# Fitting an antibody to a Clostridiaceae thioredoxin family protein

How does an antibody grip a surface that mixes positive and negative charges with an exposed strand edge? Every polar group it buries gives up water and needs a partner in return. That is the problem posed by our target, a thioredoxin family protein from a Clostridiaceae bacterium. All structures and binding effects here are inferred by computation, not observed.

Target: MKKTVKVEVCACTRCSMVGSMEIAQDILLLQSKLDEEGELKYDIELSHISRSDLNKEGYKSPIVFVNDEMFTAADSSTIMDAIVRASKAE

Starting antibody Fv: VH: QVQLVESGGGVVQPGRSLRLSCAASGFSLSNYAMHWVRQAPGKGLEWVAVMWVDPSKKDYVDSVKGRFTISRDNSKNTLYLQMNRLRAEDTAVYYCARDPRNVVIVRDDDLDDLDDVWGQGTTVTVSS VL: DIQMTQSPSSLSASVGDRVTITCRASQGVDDYYGWYQQKPGKAPKRLIYADDNLDSGVPSRFSGSGSGTEFTLTISSVQPEDFVTYYCLQEFSPPLTFGGGTKVEIK

Backbone model:
């Protein structure tokens, strides 16, 4: 069974309004590109979650998880770099 | 434990340069956005610059743009502010501060790690 | 750039008084703002973050409230150690901006 990089994007109202859905779209594009080039050593498993509790605690939106790491004020370039690092053979 | 210590301040003539350092201990600088904030004598606080968690991303207040450069050295766990073409109005106490709300950290296990952390400040005086 | 207009610039109060300090943002900042206290010769200390969250160790006499453009810091019963300077800060977008400060003086 192929190993998985889990990416969980917060889809709460606040995160959606500040670009979490655009990040999710960019992840899907990255996945397609890596798959097309035959460079995908891990499955990328993208899912949506709701963590409005983290926003209330004061962490800035959008919230994205890549495996065990939580990213706050996330943007596409930061998340795509994290996915690429996690998806390479080590 | 968690601590920031600034250094590199001094008295310089206008047009000269200084480099400020902010040494961090008890945490990794690379996991937090880091800020410089200054305070001129008898004046309020002024935000100066940020290095975001992504080190290619930086922002500055307009009055220092093109003259000041924020950077960090992860191997030394140290933040820097390179200040070129200093002016009298740059005279201030310079603080570094950790931004606990812009982070990359291990997935939450009920830790409250939004602690506010500031250095003690380092004084820069620009006078002829 | 987002301007933070803080008022008053100074006020006088007696121990036990209720004190209210106001900041207005030139545009909506959601809950991306906070309140700081600064004692003479010391670094600022955050009291309130993200609208109404009290920092650890901050006395319960401090509270924050507000909307997207107008925010208040309230000290319900001023104590001797509270006669210092207070700043608001917006963290919504760079450049981050502080209010001009409010010096709370003993009457």
């Amino acid at each position: 069974m192929k190993k998985t990089v889990k990416v969980e994007v917060c889809a709460c109202t606040r995160c959606s309004m500040v670009g979490s859905m655009e990040i999710a779209q960019d992840i899907l594009l990255l996945q397609s590109k890596l798959d097309e080039e035959g460079e995908l050593k891990y499955d990328i498993e993208l899912s949506h979650i709701s963590r409005s509790d983290l926003n209330k605690e004061g962490y800035k939106s959008p919230i994205v998880f890549v495996n065990d790491e939580m990213f706050t004020a996330a943007d596409s370039s930061t998340i795509m770099d994290a996915i690429v690092r996690a998806s390479k053979a080590e | 434990q968690v601590q920031l210590v600034e250094s590199g301040g001094g008295v310089v003539q206008p047009g000269r340069s200084l480099r400020l350092s902010c040494a961090a201990s008890g945490f990794s600088l690379s996991n937090y956005a880091m800020h410089w904030v200054r305070q001129a004598p008898g004046k309020g606080l002024e935000w100066v610059a940020v290095m975001w968690v992504d080190p290619s991303k930086k922002d500055y207040v307009d009055s220092v743009k093109g003259r000041f450069t924020i950077s960090r050295d992860n191997s030394k766990n140290t933040l820097y502010l390179q200040m070129n073409r200093l002016r009298a109005e740059d005279t201030a106490v310079y603080y570094c501060a950790r931004d606990p709300r812009n982070v990359v950290i291990v997935r939450d296990d009920d830790l409250d790690d939004l602690d506010d952390v500031w250095g003690q400040g380092t004084t820069v005086t620009v006078s002829s | 750039d987002i301007q933070m207009t803080q008022s008053p610039s100074s006020l006088s109060a007696s121990v036990g008084d209720r004190v209210t300090i106001t900041c207005r943002a030139s545009q909506g900042v959601d809950d991306y703002y906070g309140w700081y206290q600064q004692k003479p010769g010391k670094a600022p200390k955050r009291l309130i973050y993200a609208d109404d969250n009290l920092d650890s160790g901050v006395p319960s006499r401090f509270s924050g409230s507000g909307s997207g453009t107008e925010f208040t810091l309230t000290i319900s019963s001023v104590q001797p150690e509270d006669f210092v300077t207070y700043y608001c800060l917006q963290e919504f977008s760079p450049p981050l901006t502080f209010g001009g400060g409010t010096k709370v003086e003993i009457k």

HC and LC mark the antibody's heavy and light chains, each numbered sequentially. Every round is compared with the baseline, the best design so far.

## CDR-H3 along the target's strand

HC Arg107 forms a salt bridge with target Glu8, packs against Phe65 and Asp68, and hydrogen-bonds to the Asn67 and Asp68 backbones. Which way does HC p.Arg107Lys shift predicted affinity?

Downward, and the model cannot place the variant reliably. Lysine keeps the charge, so arginine's reach and broad, flat tip probably matter.

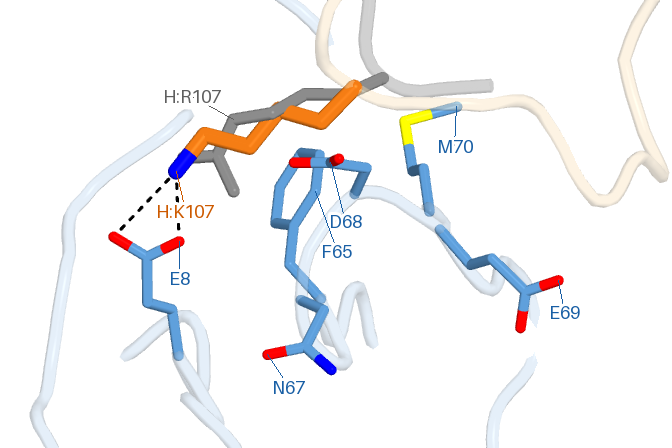
HC p.Arg107Lys near target Glu8, Phe65 and Asp68, with the old side chain gray, the new one orange and target residues blue. Dashes in these pictures mark polar contacts in a single prediction; a bond that most other predictions lack is treated as absent in the text.

HC Val103 rests against target Tyr59 and Thr72, and its backbone bonds to Thr72. Hypothetically, would HC p.Val103Pro make binding worse or better?

Worse, the prediction says, with no dependable pose. Proline lacks a backbone NH and restricts the chain, plausibly disrupting the strand pairing.

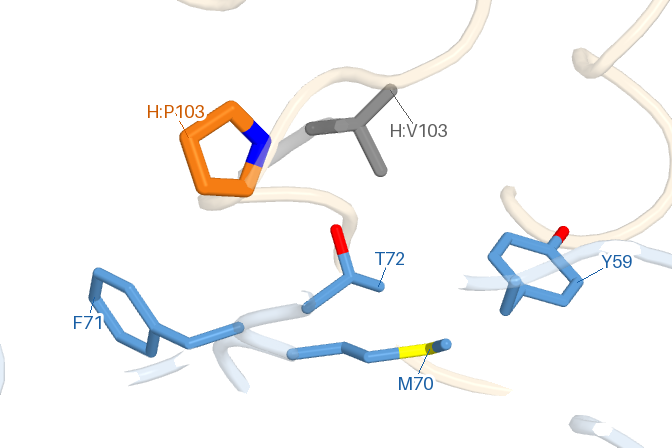
HC p.Val103Pro beside target Tyr59 and Thr72.

## The rim of the interface

HC Asp54 sits near the like-charged target Asp75, while LC Asp52 forms a salt bridge with target Lys56. Does HC p.Asp54Gly/LC p.Asp52Tyr improve binding?

No, predicted binding worsens, and the docking becomes uncertain. Losing the salt bridge is a possible cause, but the mutations cannot be judged separately.

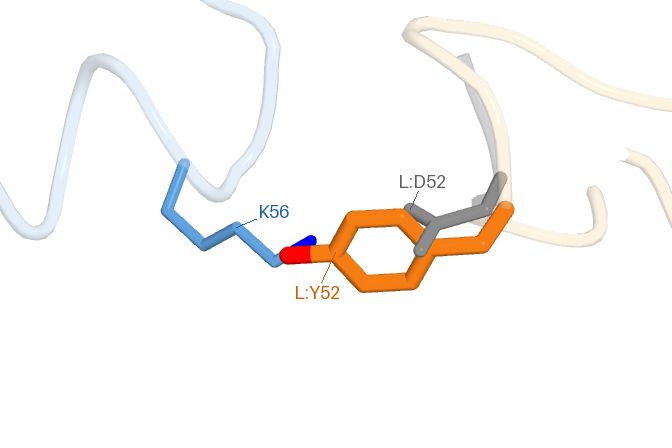
LC p.Asp52Tyr near target Lys56, with the variant laid onto the earlier pose.

HC Leu114 leans on target Glu57 and Tyr59, and LC Asn53 bonds to the target's Lys56 backbone. Does the HC p.Leu114Met/LC p.Asn53Gly variant represent an improvement?

No, a predicted regression, without a trustworthy arrangement to inspect. Glycine cannot supply a side-chain hydrogen bond, and methionine is more flexible than leucine; either could contribute.

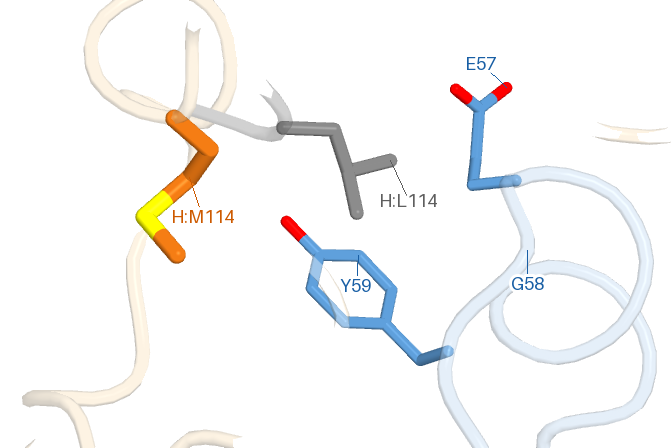
HC p.Leu114Met beside target Glu57, Gly58 and Tyr59.

Return to LC Asp52 and its salt bridge with target Lys56. Weaker or stronger: the binder with LC p.Asp52Thr alone?

Weaker, by prediction, and its placement is unresolved. Both replacements tried here remove the charge, suggesting that the lysine needs an acidic partner.

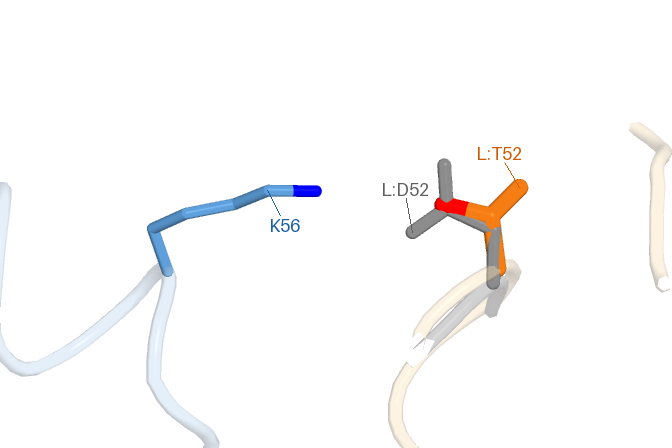
LC p.Asp52Thr near target Lys56, with the variant superimposed on the earlier pose.

HC Asp54 still faces target Asp75. Is the HC p.Asp54Asn variant a weaker or stronger partner?

Stronger, the model indicates, and it becomes the baseline. Asparagine hydrogen-bonds to target Ser77 and Thr78. It probably relieves repulsion while keeping a polar group of similar size.

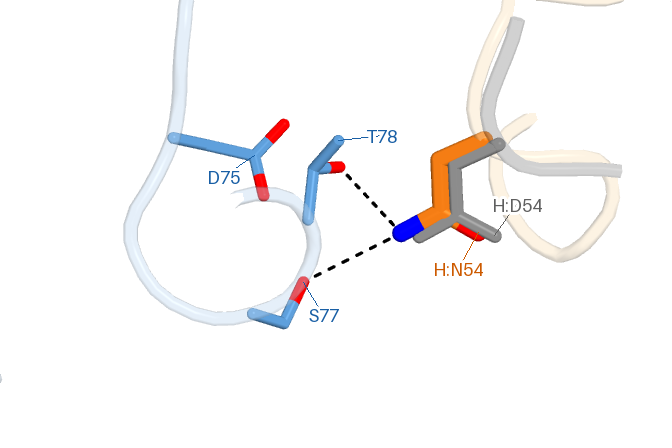
HC p.Asp54Asn among target Asp75, Ser77 and Thr78.

HC Asp113 grazes target Tyr59; LC Tyr32 packs against target Lys60 and bonds to the Ser61 backbone. In which direction does HC p.Asp113Ser/LC p.Tyr32Phe move affinity?

Downward; predicted affinity drops. The serine gains a hydrogen bond to Tyr59, while the phenylalanine keeps the packing but loses the Ser61 bond. The missing hydroxyl may outweigh the gain, though neither mutation is tested alone.

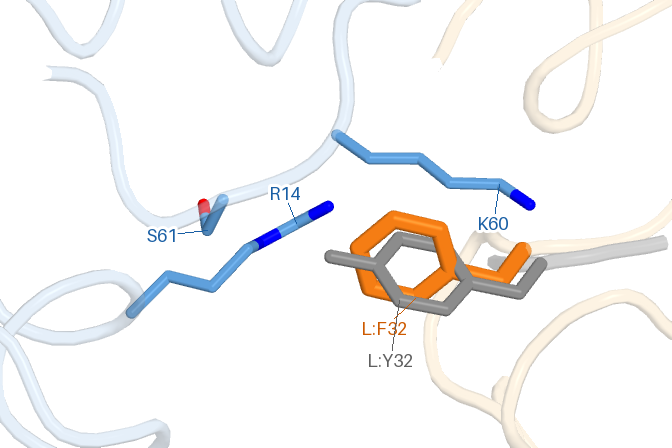
LC p.Tyr32Phe near target Arg14, Lys60 and Ser61.

## CDR-H3 and its neighbours

HC Arg101 packs against target Gly58 and Lys60 and bonds to both backbones and to Thr72, with its charge close to that of Lys60. Would HC p.Arg101Tyr make this a worse binder or a better one?

Much worse in the prediction, and no convincing complex emerges. Removing a like charge is apparently not enough, and without a pose the cause stays open.

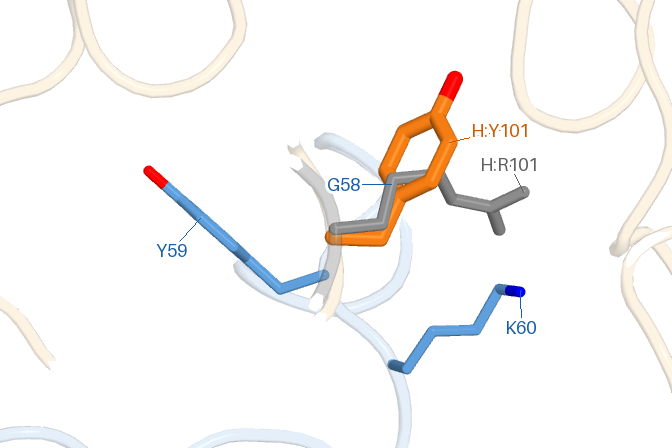
HC p.Arg101Tyr beside target Gly58, Tyr59 and Lys60.

Now alter that same arginine together with HC Leu114, which lies against target Glu57 and Tyr59. Does HC p.Arg101Tyr/p.Leu114Gln improve binding?

Yes, as computed, and both mutations enter the baseline. The tyrosine keeps the Gly58 packing and the backbone bonds to Lys60 and Thr72, without the charge conflict. The glutamine retains Tyr59 and bonds to the Glu57 backbone, while LC Tyr49 gains a bond to Glu57 and HC Asn54 loses its bond to Thr78.

Glutamine thus turns a predicted large loss into a gain, perhaps by securing the target's loop. Its effect alone is untested.

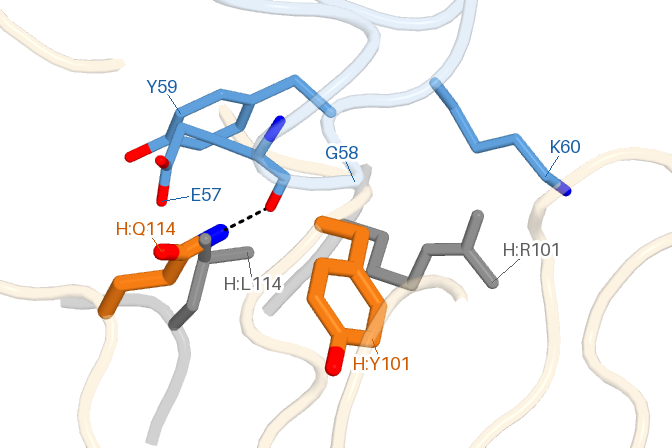
HC p.Arg101Tyr/p.Leu114Gln along target Glu57 to Lys60.

HC Ile105 packs against target Met70 and pairs with its backbone; LC Ala50 only brushes target Lys56 to Gly58. Is HC p.Ile105Val/LC p.Ala50Gly an improvement?

No, a large predicted regression. Valine keeps both Met70 interactions, and glycine makes no lasting contact. Such small contact changes do not explain the drop.

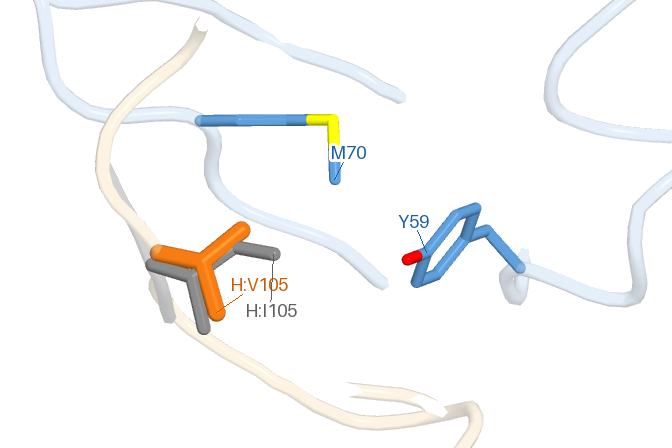
HC p.Ile105Val beside target Tyr59 and Met70.

HC Tyr101 now contacts target Gly58, Lys60 and Thr72, and LC Asp30 forms a salt bridge with target Arg14. Weaker or stronger with HC p.Tyr101Arg/LC p.Asp30Ser?

Weaker is the prediction. Arginine keeps those contacts and reaches target Glu57 and Tyr59, but LC Tyr49 lets go of Glu57 and the serine scarcely meets Arg14. Either loss could be responsible.

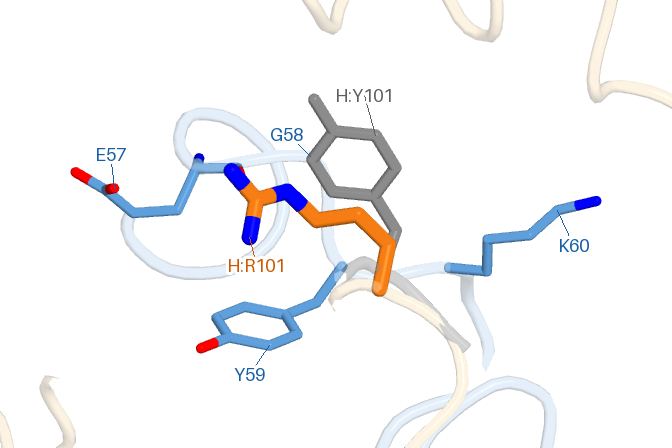
HC p.Tyr101Arg along target Glu57 to Lys60.

HC Asn102 rests on target Lys60. Is the HC p.Asn102Gln variant a weaker or stronger partner?

Far weaker, the calculation suggests. Glutamine bonds to target Asp75 and the Ala73 backbone, but HC Tyr101 loses Gly58 and its Lys60 backbone bond, and HC Val103 leaves Tyr59. The longer side chain seems to pull the loop away from more valuable contacts.

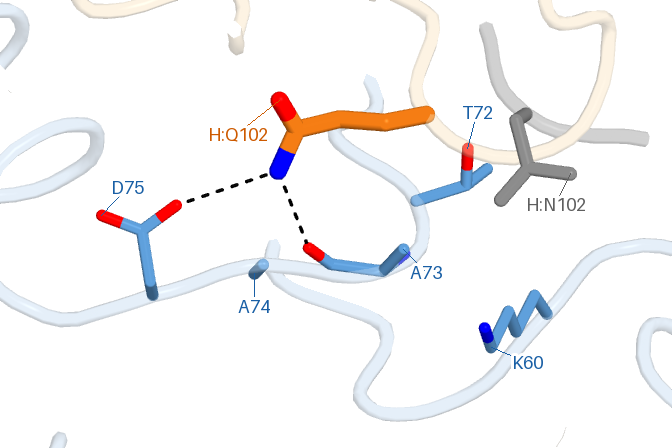
HC p.Asn102Gln near target Lys60, Ala73 and Asp75.

## The light-chain face

LC Asp31, like its neighbour, forms a salt bridge with target Arg14. Which way does LC p.Asp31Asn shift affinity?

Upward; affinity is expected to rise, and the mutation joins the baseline. Asparagine bonds to both Arg14 and the target's Asn55 backbone, and LC Tyr32 regains its Ser61 bond. With LC Asp30 already supplying charge, an amide that both donates and accepts hydrogen bonds may serve better.

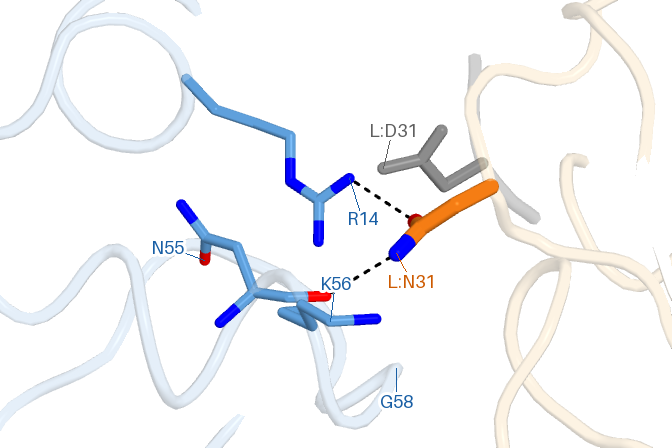
LC p.Asp31Asn near target Arg14 and Asn55.

LC Glu91 makes only glancing contact with target Lys60. Would LC p.Glu91Arg make binding worse or better?

Better, as modelled, so the baseline takes it on. Arginine bonds to the target's Gly58 backbone, although HC Ile105 loses contact with Tyr59. A long donor reaching a carbonyl seems more useful than a poorly engaged acid.

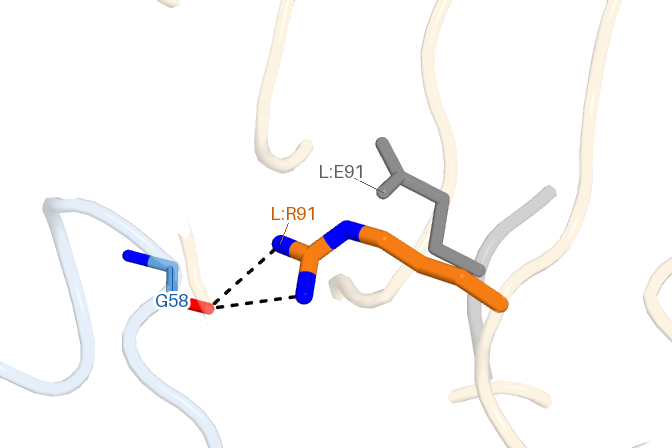
LC p.Glu91Arg beside target Gly58.

LC Tyr32 packs against target Arg14 and Lys60, bonding to Arg14 and the Ser61 backbone. Does LC p.Tyr32Arg improve binding?

No, predicted binding is much worse. Arginine bonds to target Asn55 and the Gly58 and Tyr59 backbones, but brings positive charge near Arg14, and LC Arg91 loses its Gly58 bond. Repulsion, competition and lost ring packing probably all contribute.

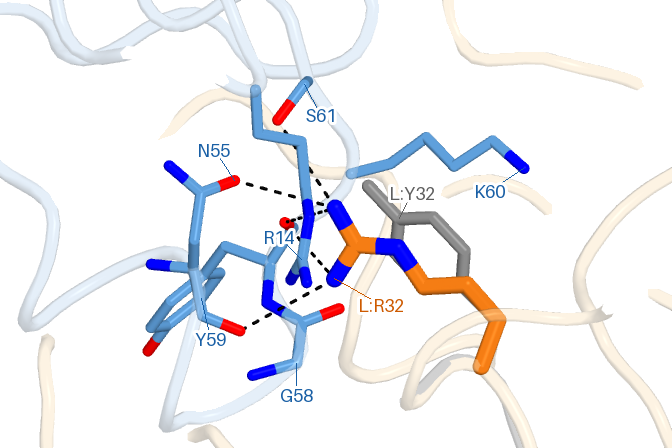
LC p.Tyr32Arg among target Arg14, Asn55, Gly58 and Tyr59.

## What the target asks of a binder

The best design carries HC p.Asp54Asn/p.Arg101Tyr/p.Leu114Gln and LC p.Asp31Asn/p.Glu91Arg. It is predicted to bind far better than the start, with a confidently modelled interface.

Final Fv: VH: QVQLVESGGGVVQPGRSLRLSCAASGFSLSNYAMHWVRQAPGKGLEWVAVMWVNPSKKDYVDSVKGRFTISRDNSKNTLYLQMNRLRAEDTAVYYCARDPYNVVIVRDDDLDDQDDVWGQGTTVTVSS VL: DIQMTQSPSSLSASVGDRVTITCRASQGVDNYYGWYQQKPGKAPKRLIYADDNLDSGVPSRFSGSGSGTEFTLTISSVQPEDFVTYYCLQRFSPPLTFGGGTKVEIK

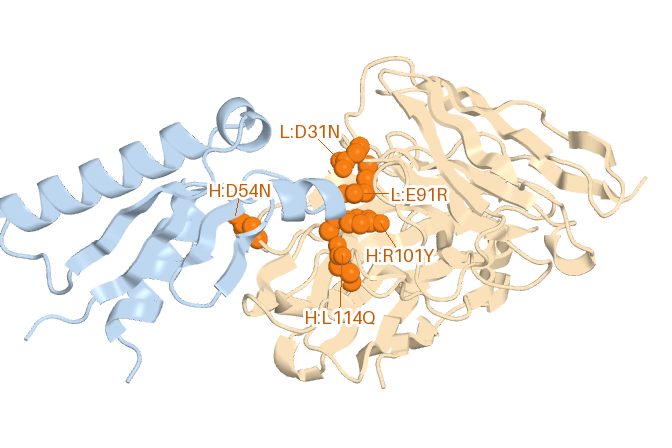
The final complex, with the target pale blue, the binder pale orange and side chains that differ from the start as orange spheres.

The predictions favor a CDR-H3 whose backbone pairs with target Lys60, Thr72, Met70 and Asp68. Keep Val103, Ile105 and the short Asn102 on the HC, with Tyr101 accompanied by Gln114.

They favor charge where it has a close partner: HC Arg107 at target Glu8, LC Asp52 at target Lys56 and, less certainly, LC Asp30 at target Arg14. Neutral amides suit HC position 54 and LC position 31. LC Arg91 offers a donor to the target backbone, and LC Tyr32 supplies both ring and hydroxyl.

They disfavor proline in the paired strand, an acid facing target Asp75, arginine at LC position 32, and new hydrogen bonds that displace the central contacts.